# A nanobody against a Flavobacteriales anti-sigma factor antagonist

We began with a nanobody that had no reliably modelled resting place on its target, an anti-sigma factor antagonist from Flavobacteriales. The structures and effects we describe are computed predictions, plausible but never checked by experiment.

The target sequence: MNLKFSTIIEGDCSIVMLSGKILSDGDIEGLSNHIDQLTNWKVIFDLSQLSHINSSGISVFVKTMTKCRINHGDLMITNPNKMISQLFEITKMNEVFTIQNSNEAALNQFK

The starting nanobody: EVQLVESGGGLVQAGGSLRLSCVASGIGASTDFMAWYRQPPGNERDWVATIVDDLVTYADSVKGRFTVSRDNAKNTLYLQMNSLEPEDTATYYCWDFDRNIWGQGTLVTVSS

This is the structural model for those sequences.
Amino acid sequence: MNLKFSTIIEGDCSIVMLSGKILSDGDIEGLSNHIDQLTNWKVIFDLSQLSHINSSGISVFVKTMTKCRINHGDLMITNPNKMISQLFEITKMNEVFTIQNSNEAALNQFK
Amino acid sequence: EVQLVESGGGLVQAGGSLRLSCVASGIGASTDFMAWYRQPPGNERDWVATIVDDLVTYADSVKGRFTVSRDNAKNTLYLQMNSLEPEDTATYYCWDFDRNIWGQGTLVTVSS
């Protein structure tokens, strides 16, 4: 298991901190199950400790975003490293996701 | 071991339509996270569209005219191009994100 995650609740927002790497479908299964159990639809994925993401990881991010928006919330992504940022730019996912420079910025935008 | 093969290019008059295909073959082939790019003659490769599962995003220059779809049974990604303009003249490539592989390209020429 190359991915670890933990969740902090701030008001009506869930901050899911990701660390490690997403290299295979097995790495994201636990995260996907955790997201299915969330009751807050204002969600922040904090990538400050995430070093790598693959297509399965991006797919889970898209599915989470869609689920949040259907429930009148949103998904925000914070703190992607340079490699992940370049990946978002090449795939144009930076135009799909709401990306913020900090968790504080994301929380303020949810207000 | 995955290979991408584009087809469906050709000569078409402005205002016309074409449908391009990208067949993904080999063990582990999928069309879940792919993109269409195009390279106009003498220019750099430009992004056209990206598909992630059921979400498709388009470049502003093609939005409303081009549509991406797929047939999972055939492992085939499609690019439906309508209302073609001479500026759409290019070699069109599909690209597999995880494997960082490109097809050979298929040439589209739009005449005025």
């Amino acid at each position: 298991m190359n991915l670890k995650f933990s969740t902090i609740i701030e008001g009506d927002c869930s901050i899911v901190m990701l660390s490690g790497k997403i290299l295979s479908d097995g790495d994201i299964e636990g995260l996907s199950n955790h997201i299915d159990q969330l009751t807050n639809w204002k969600v922040i994925f904090d990538l400050s400790q995430l070093s790598h993401i693959n297509s399965s990881g991006i797919s889970v991010f898209v599915k989470t975003m869609t689920k949040c928006r259907i429930n009148h919330g949103d998904l925000m992504i914070t703190n992607p490293n340079k490699m992940i940022s370049q990946l978002f730019e090449i795939t144009k996912m930076n135009e799909v996701f709401t990306i913020q420079n900090s968790n504080e910025a994301a929380l303020n935008q949810f207000k | 071991e995955v290979q991408l093969v584009e087809s469906g290019g050709g000569l078409v008059q402005a205002g016309g339509s074409l449908r391009l295909s990208c067949v993904a073959s080999g063990i582990g082939a999928s069309t879940d996270f792919m993109a269409w790019y195009r390279q106009p003659p003498g220019n750099e490769r430009d992004w056209v569209a990206t598909i992630v599962d059921d979400l498709v995003t388009y470049a502003d220059s093609v939005k409303g005219r081009f549509t991406v779809s797929r047939d999972n049974a055939k492992n085939t990604l499609y690019l439906q191009m309508n209302s073609l303009e001479p500026e759409d003249t290019a070699t069109y490539y599909c690209w597999d994100f995880d494997r960082n592989i490109w097809g050979q390209g298929t040439l589209v020429t739009v005449s005025s």

Numbering runs sequentially along each chain, without an antibody scheme. Each design was made from, and compared with, the best so far, which we call the template.

## Tryptophan in place of Phe33, asparagine in place of Asp98

The first design enlarged a ring in the nanobody's CDR1 and removed a charge from CDR3. Neither original residue had dependable contacts. Predicted affinity decreased, and the pose remained uncertain.

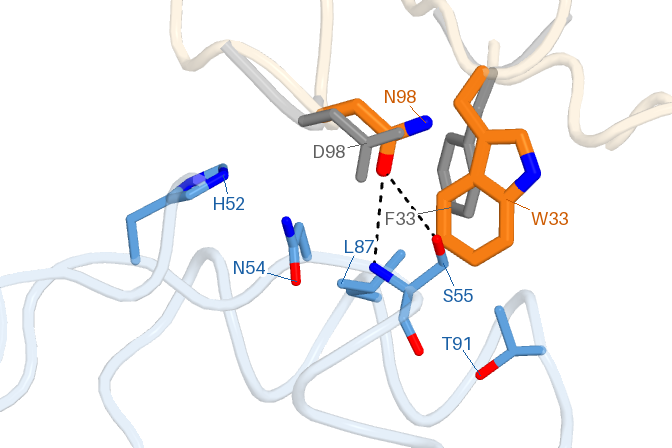
Trp33 and Asn98 near target His52, Asn54, Ser55, Leu87 and Thr91, with old side chains gray, new ones orange and the target blue. Throughout, dashed lines are the polar contacts of just the one model drawn; the text follows the consensus of the predictions, so the two can differ.

## Leucine in place of both Val52 and Asp53

Next came two CDR2 neighbors, also without known partners. With both substitutions, predicted affinity fell. The extra hydrocarbon brought no settled pose.

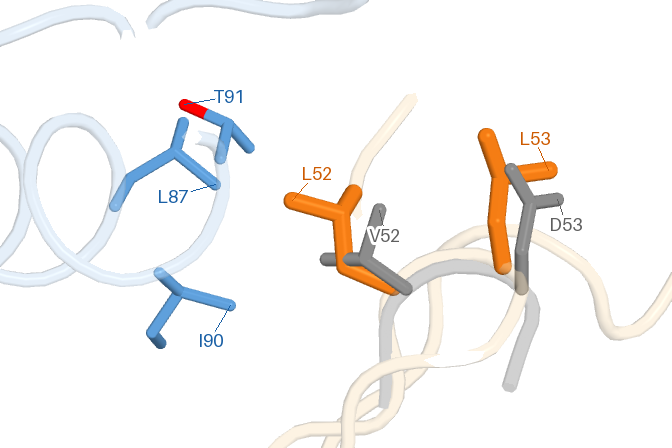
Leucines at 52 and 53, with target Leu87, Ile90 and Thr91.

## Lysine in place of Leu55

This substitution put a positive charge on CDR2, where the leucine had no established contact. The result was lower predicted affinity, with no trustworthy interface to explain it.

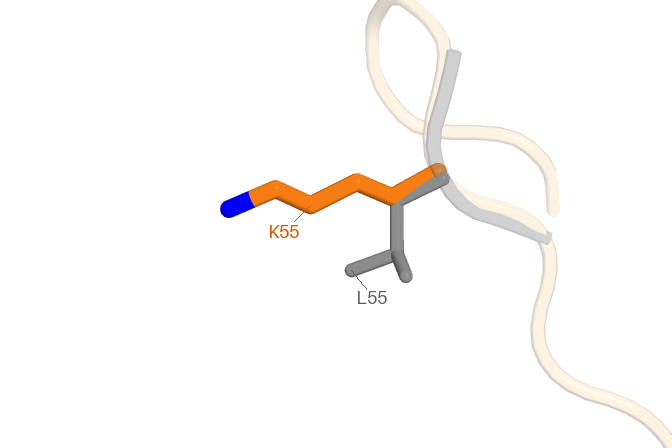
Lysine in place of Leu55, with no target residue close enough to draw.

## Leucine in place of Thr50, tyrosine in place of Phe97

Here CDR2 gave up a hydroxyl and CDR3 gained one, both at sites with unknown partners. Predicted affinity dropped, and the nanobody's position stayed unresolved.

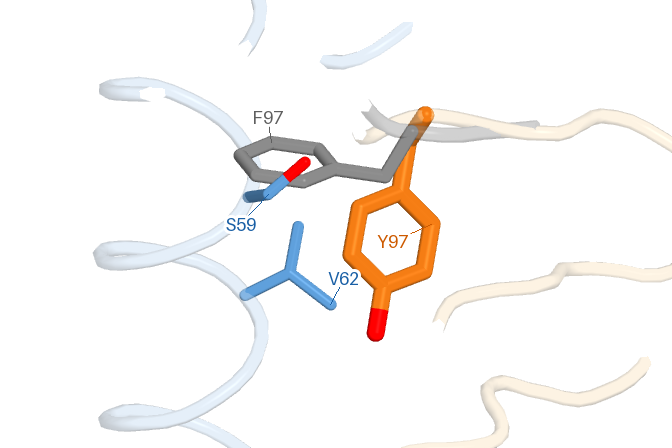
Tyrosine in place of Phe97, with target Ser59 and Val62.

## Aspartate in place of Leu55

The same unplaced CDR2 leucine now gave way to a negative charge. Predicted affinity decreased, again without a firm pose. Both charges had fared worse than leucine, perhaps reflecting a preference for a nonpolar residue.

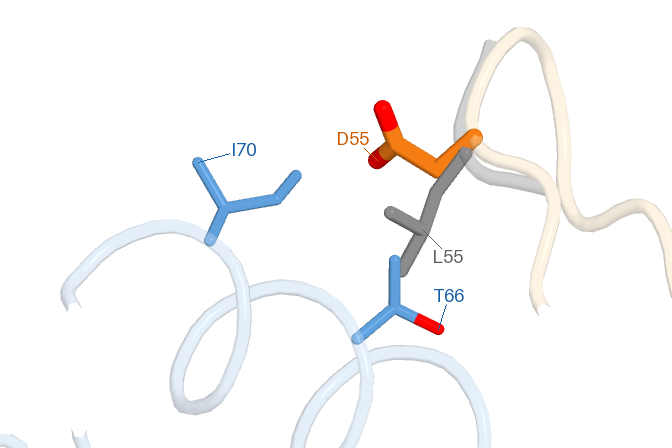
Aspartate in place of Leu55, with target Thr66 and Ile70.

## Leucine in place of Asp98

In CDR3, an acid with no assigned contacts became a hydrocarbon of similar shape. This lowered predicted affinity and left the pose in doubt. The starting nanobody was still the template.

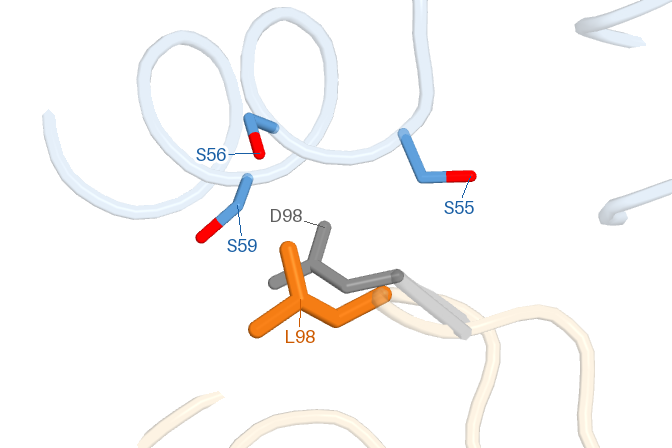
Leucine in place of Asp98, with target Ser55, Ser56 and Ser59.

## Leucine in place of Phe33

Back in CDR1, a smaller aliphatic side chain replaced the ring, whose surroundings were undefined. Predicted affinity increased greatly, and a well-defined pose appeared. Leu33 lay against the target's Ser55, Ile58 and Thr91, where an aromatic ring had probably been too bulky. This design became the template.

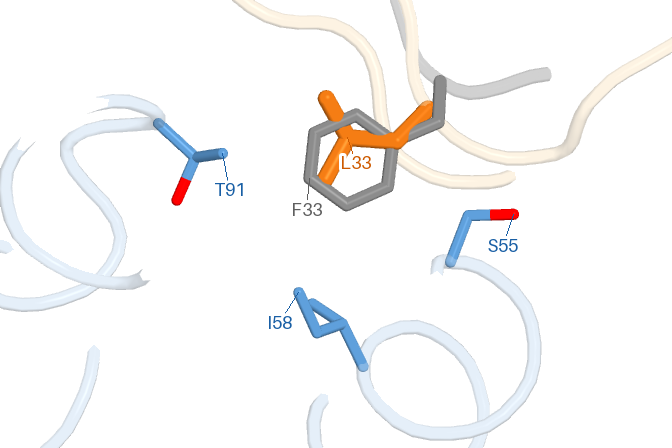
Leucine in place of Phe33, with target Ser55, Ile58 and Thr91.

## Threonine in place of Val52

Val52 of CDR2 nestled among the target's Ile58, Ser59, Val62 and Met93. With threonine there, predicted affinity fell sharply and the pose became unreliable. The two side chains have nearly the same shape, so the likely cost was burying a hydroxyl in a largely hydrophobic patch.

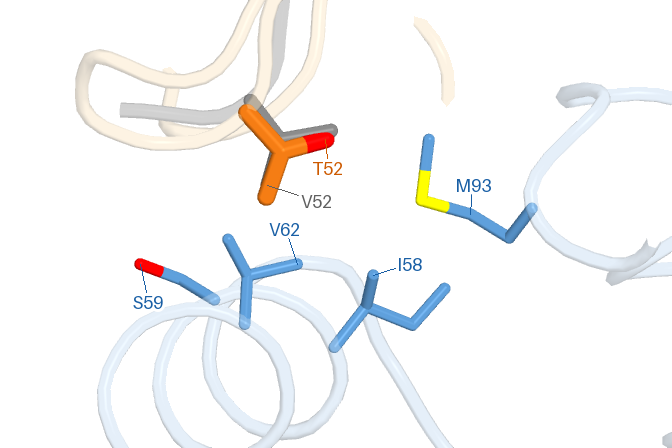
Threonine in place of Val52, with target Ile58, Ser59, Val62 and Met93.

## Arginine in place of Leu33, aspartate in place of Leu55

The nanobody's Leu33 touched target Ser55, Ile58 and Thr91, while its Leu55 rested on Val62 and Val96. Charging both positions brought a large decrease in predicted affinity, and no convincing pose survived. Either charge might have been hard to shield from water against these surfaces.

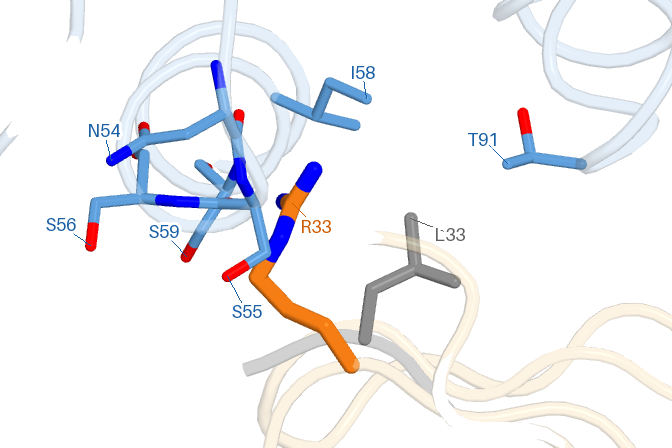
Arginine in place of Leu33, with target Asn54, Ser55, Ser56, Ile58, Ser59 and Thr91.

## Phenylalanine in place of Leu33, proline in place of Thr50

This design restored the ring beside target Ser55, Ile58 and Thr91, and replaced a CDR2 threonine that hydrogen-bonded to the backbone of Thr91. Predicted affinity dropped steeply, and the placement became uncertain. Proline has no hydrogen-bond donor, but the returning phenylalanine alone could have explained the loss.

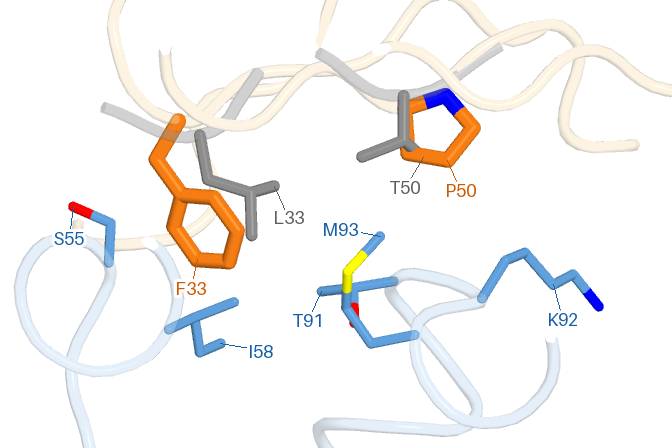
Phe33 and Pro50, with target Ser55, Ile58, Thr91, Lys92 and Met93.

## Phenylalanine in place of Asp98

Asp98 of CDR3 sat against the target's Ser55, hydrogen-bonding to both its side chain and backbone. The substitution greatly reduced predicted affinity and left no dependable pose. A phenyl ring cannot replace those bonds, which probably helped anchor the loop.

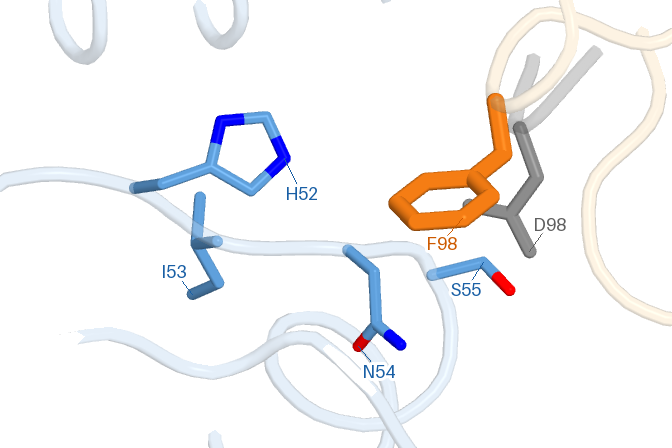
Phenylalanine in place of Asp98, with target His52, Ile53, Asn54 and Ser55.

## Threonine in place of Asp32, lysine in place of Asp53

Asp32 of CDR1 touched target Ser55 and Ser59 and hydrogen-bonded to Ser56, though it lay near the like-charged Asp25. Asp53 of CDR2 made a salt bridge with target Lys63. Predicted affinity decreased. Thr32 kept only the Ser55 contact, and Lys53 just grazed Ser59. The lost bonds may have outweighed any relief from repulsion by Asp25.

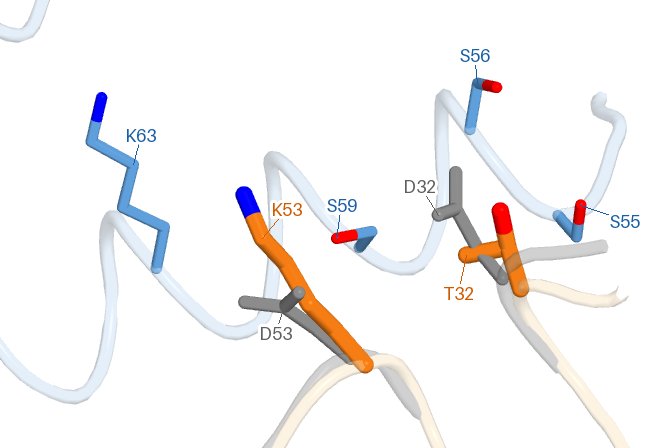
Thr32 and Lys53, with target Ser55, Ser56, Ser59 and Lys63.

## Isoleucine in place of Thr57

Thr57 of CDR2 leaned on the target's Val96. With isoleucine, predicted affinity rose. The new side chain kept that contact and also reached Lys92, probably by offering more nonpolar surface to the valine and the lysine's hydrocarbon stem. The substitution joined Leu33 in the template.

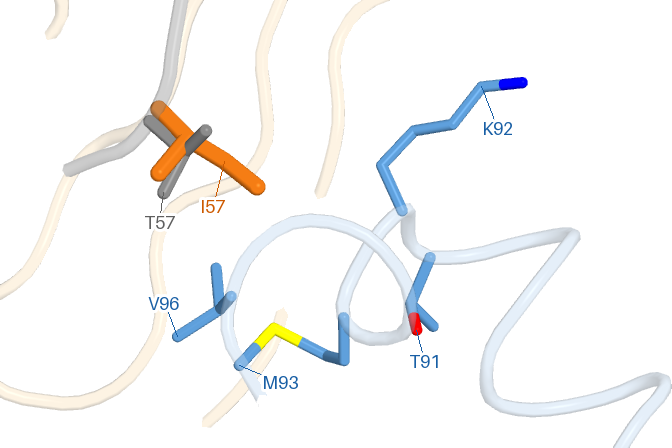
Isoleucine in place of Thr57, with target Thr91, Lys92, Met93 and Val96.

## Threonine in place of Leu33, asparagine in place of Asp53

Leu33 of CDR1 still met target Ser55, Ile58 and Thr91, and Asp53 of CDR2 lay against Lys63. Together, these substitutions produced a large increase in predicted affinity. Thr33 touched and hydrogen-bonded to Ser55, while Asn53 only brushed Ser59 and Lys63.

Elsewhere, the nanobody's Tyr37, Thr50 and Trp95 gained packing against target Ile90, Thr91 and Leu87, respectively. Its Asp32 lost the Ser55 contact and the Ser56 hydrogen bond, and its Leu55 left Val96. The nanobody may have settled into a better fit, though we could not credit either substitution alone. Both entered the template.

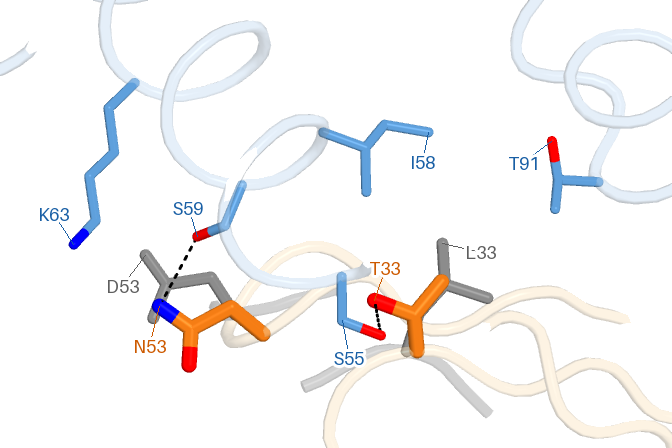
Thr33 and Asn53, with target Ser55, Ile58, Ser59, Lys63 and Thr91.

## Tryptophan in place of Phe97

Phe97 of CDR3 was surrounded by the target's Ile53, Asn54, Ser55, Ile58, Leu87 and Thr91. Enlarging the ring sent predicted affinity far down, and the pose could no longer be trusted. The pocket probably lacked room for an indole.

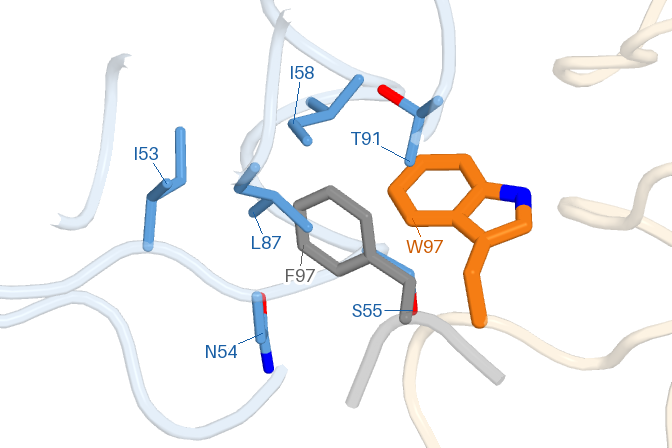
Tryptophan in place of Phe97, with target Ile53, Asn54, Ser55, Ile58, Leu87 and Thr91.

## Methionine in place of Phe97

A slimmer, flexible side chain now replaced the ring in that same pocket. Predicted affinity decreased greatly, with no clear pose. Taken with tryptophan, this suggested that the pocket needed phenylalanine's particular size and flat shape.

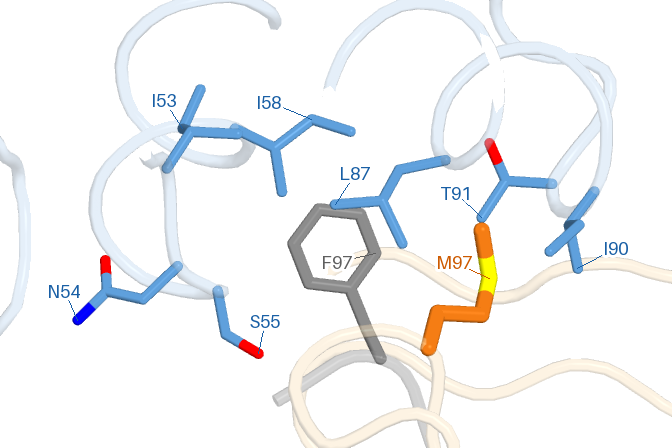
Methionine in place of Phe97, with target Ile53, Asn54, Ser55, Ile58, Leu87, Ile90 and Thr91.

## What this target wants from a binder

The best design carried threonine in place of Phe33, asparagine in place of Asp53 and isoleucine in place of Thr57. It had a confidently modelled interface and far higher predicted affinity than the start.

Its sequence: EVQLVESGGGLVQAGGSLRLSCVASGIGASTDTMAWYRQPPGNERDWVATIVNDLVIYADSVKGRFTVSRDNAKNTLYLQMNSLEPEDTATYYCWDFDRNIWGQGTLVTVSS

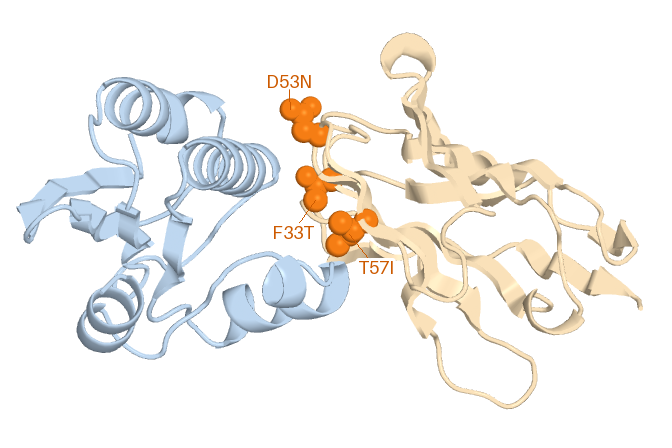
The final complex, with the target pale blue, the nanobody pale orange and the side chains that differ from the start as orange spheres.

The predictions favored a closely fitted hydrophobic core on a mostly helical target surface. The nanobody's Phe97 filled the pocket by target Ile53, Ile58 and Leu87. Aliphatic residues at CDR2 positions 52, 55 and 57 together covered target Ile58, Val62, Lys92, Met93 and Val96. The nanobody's Trp95 lay on Leu87, Ile90 and Thr91, and its framework Trp47 on Lys92, although neither was varied.

Polar groups were favored where they had partners. The nanobody's Thr33 and Asp98 hydrogen-bonded to target Ser55, while its Tyr37 and Thr50 bonded to the backbones of Ile90 and Thr91, respectively. A salt bridge to target Lys63 appeared dispensable.

On the nanobody, the predictions argued against bulk at 33, a hydroxyl at 52, charge at 55, hydrophobic replacements for Asp98, and either a larger or a more flexible residue in place of Phe97.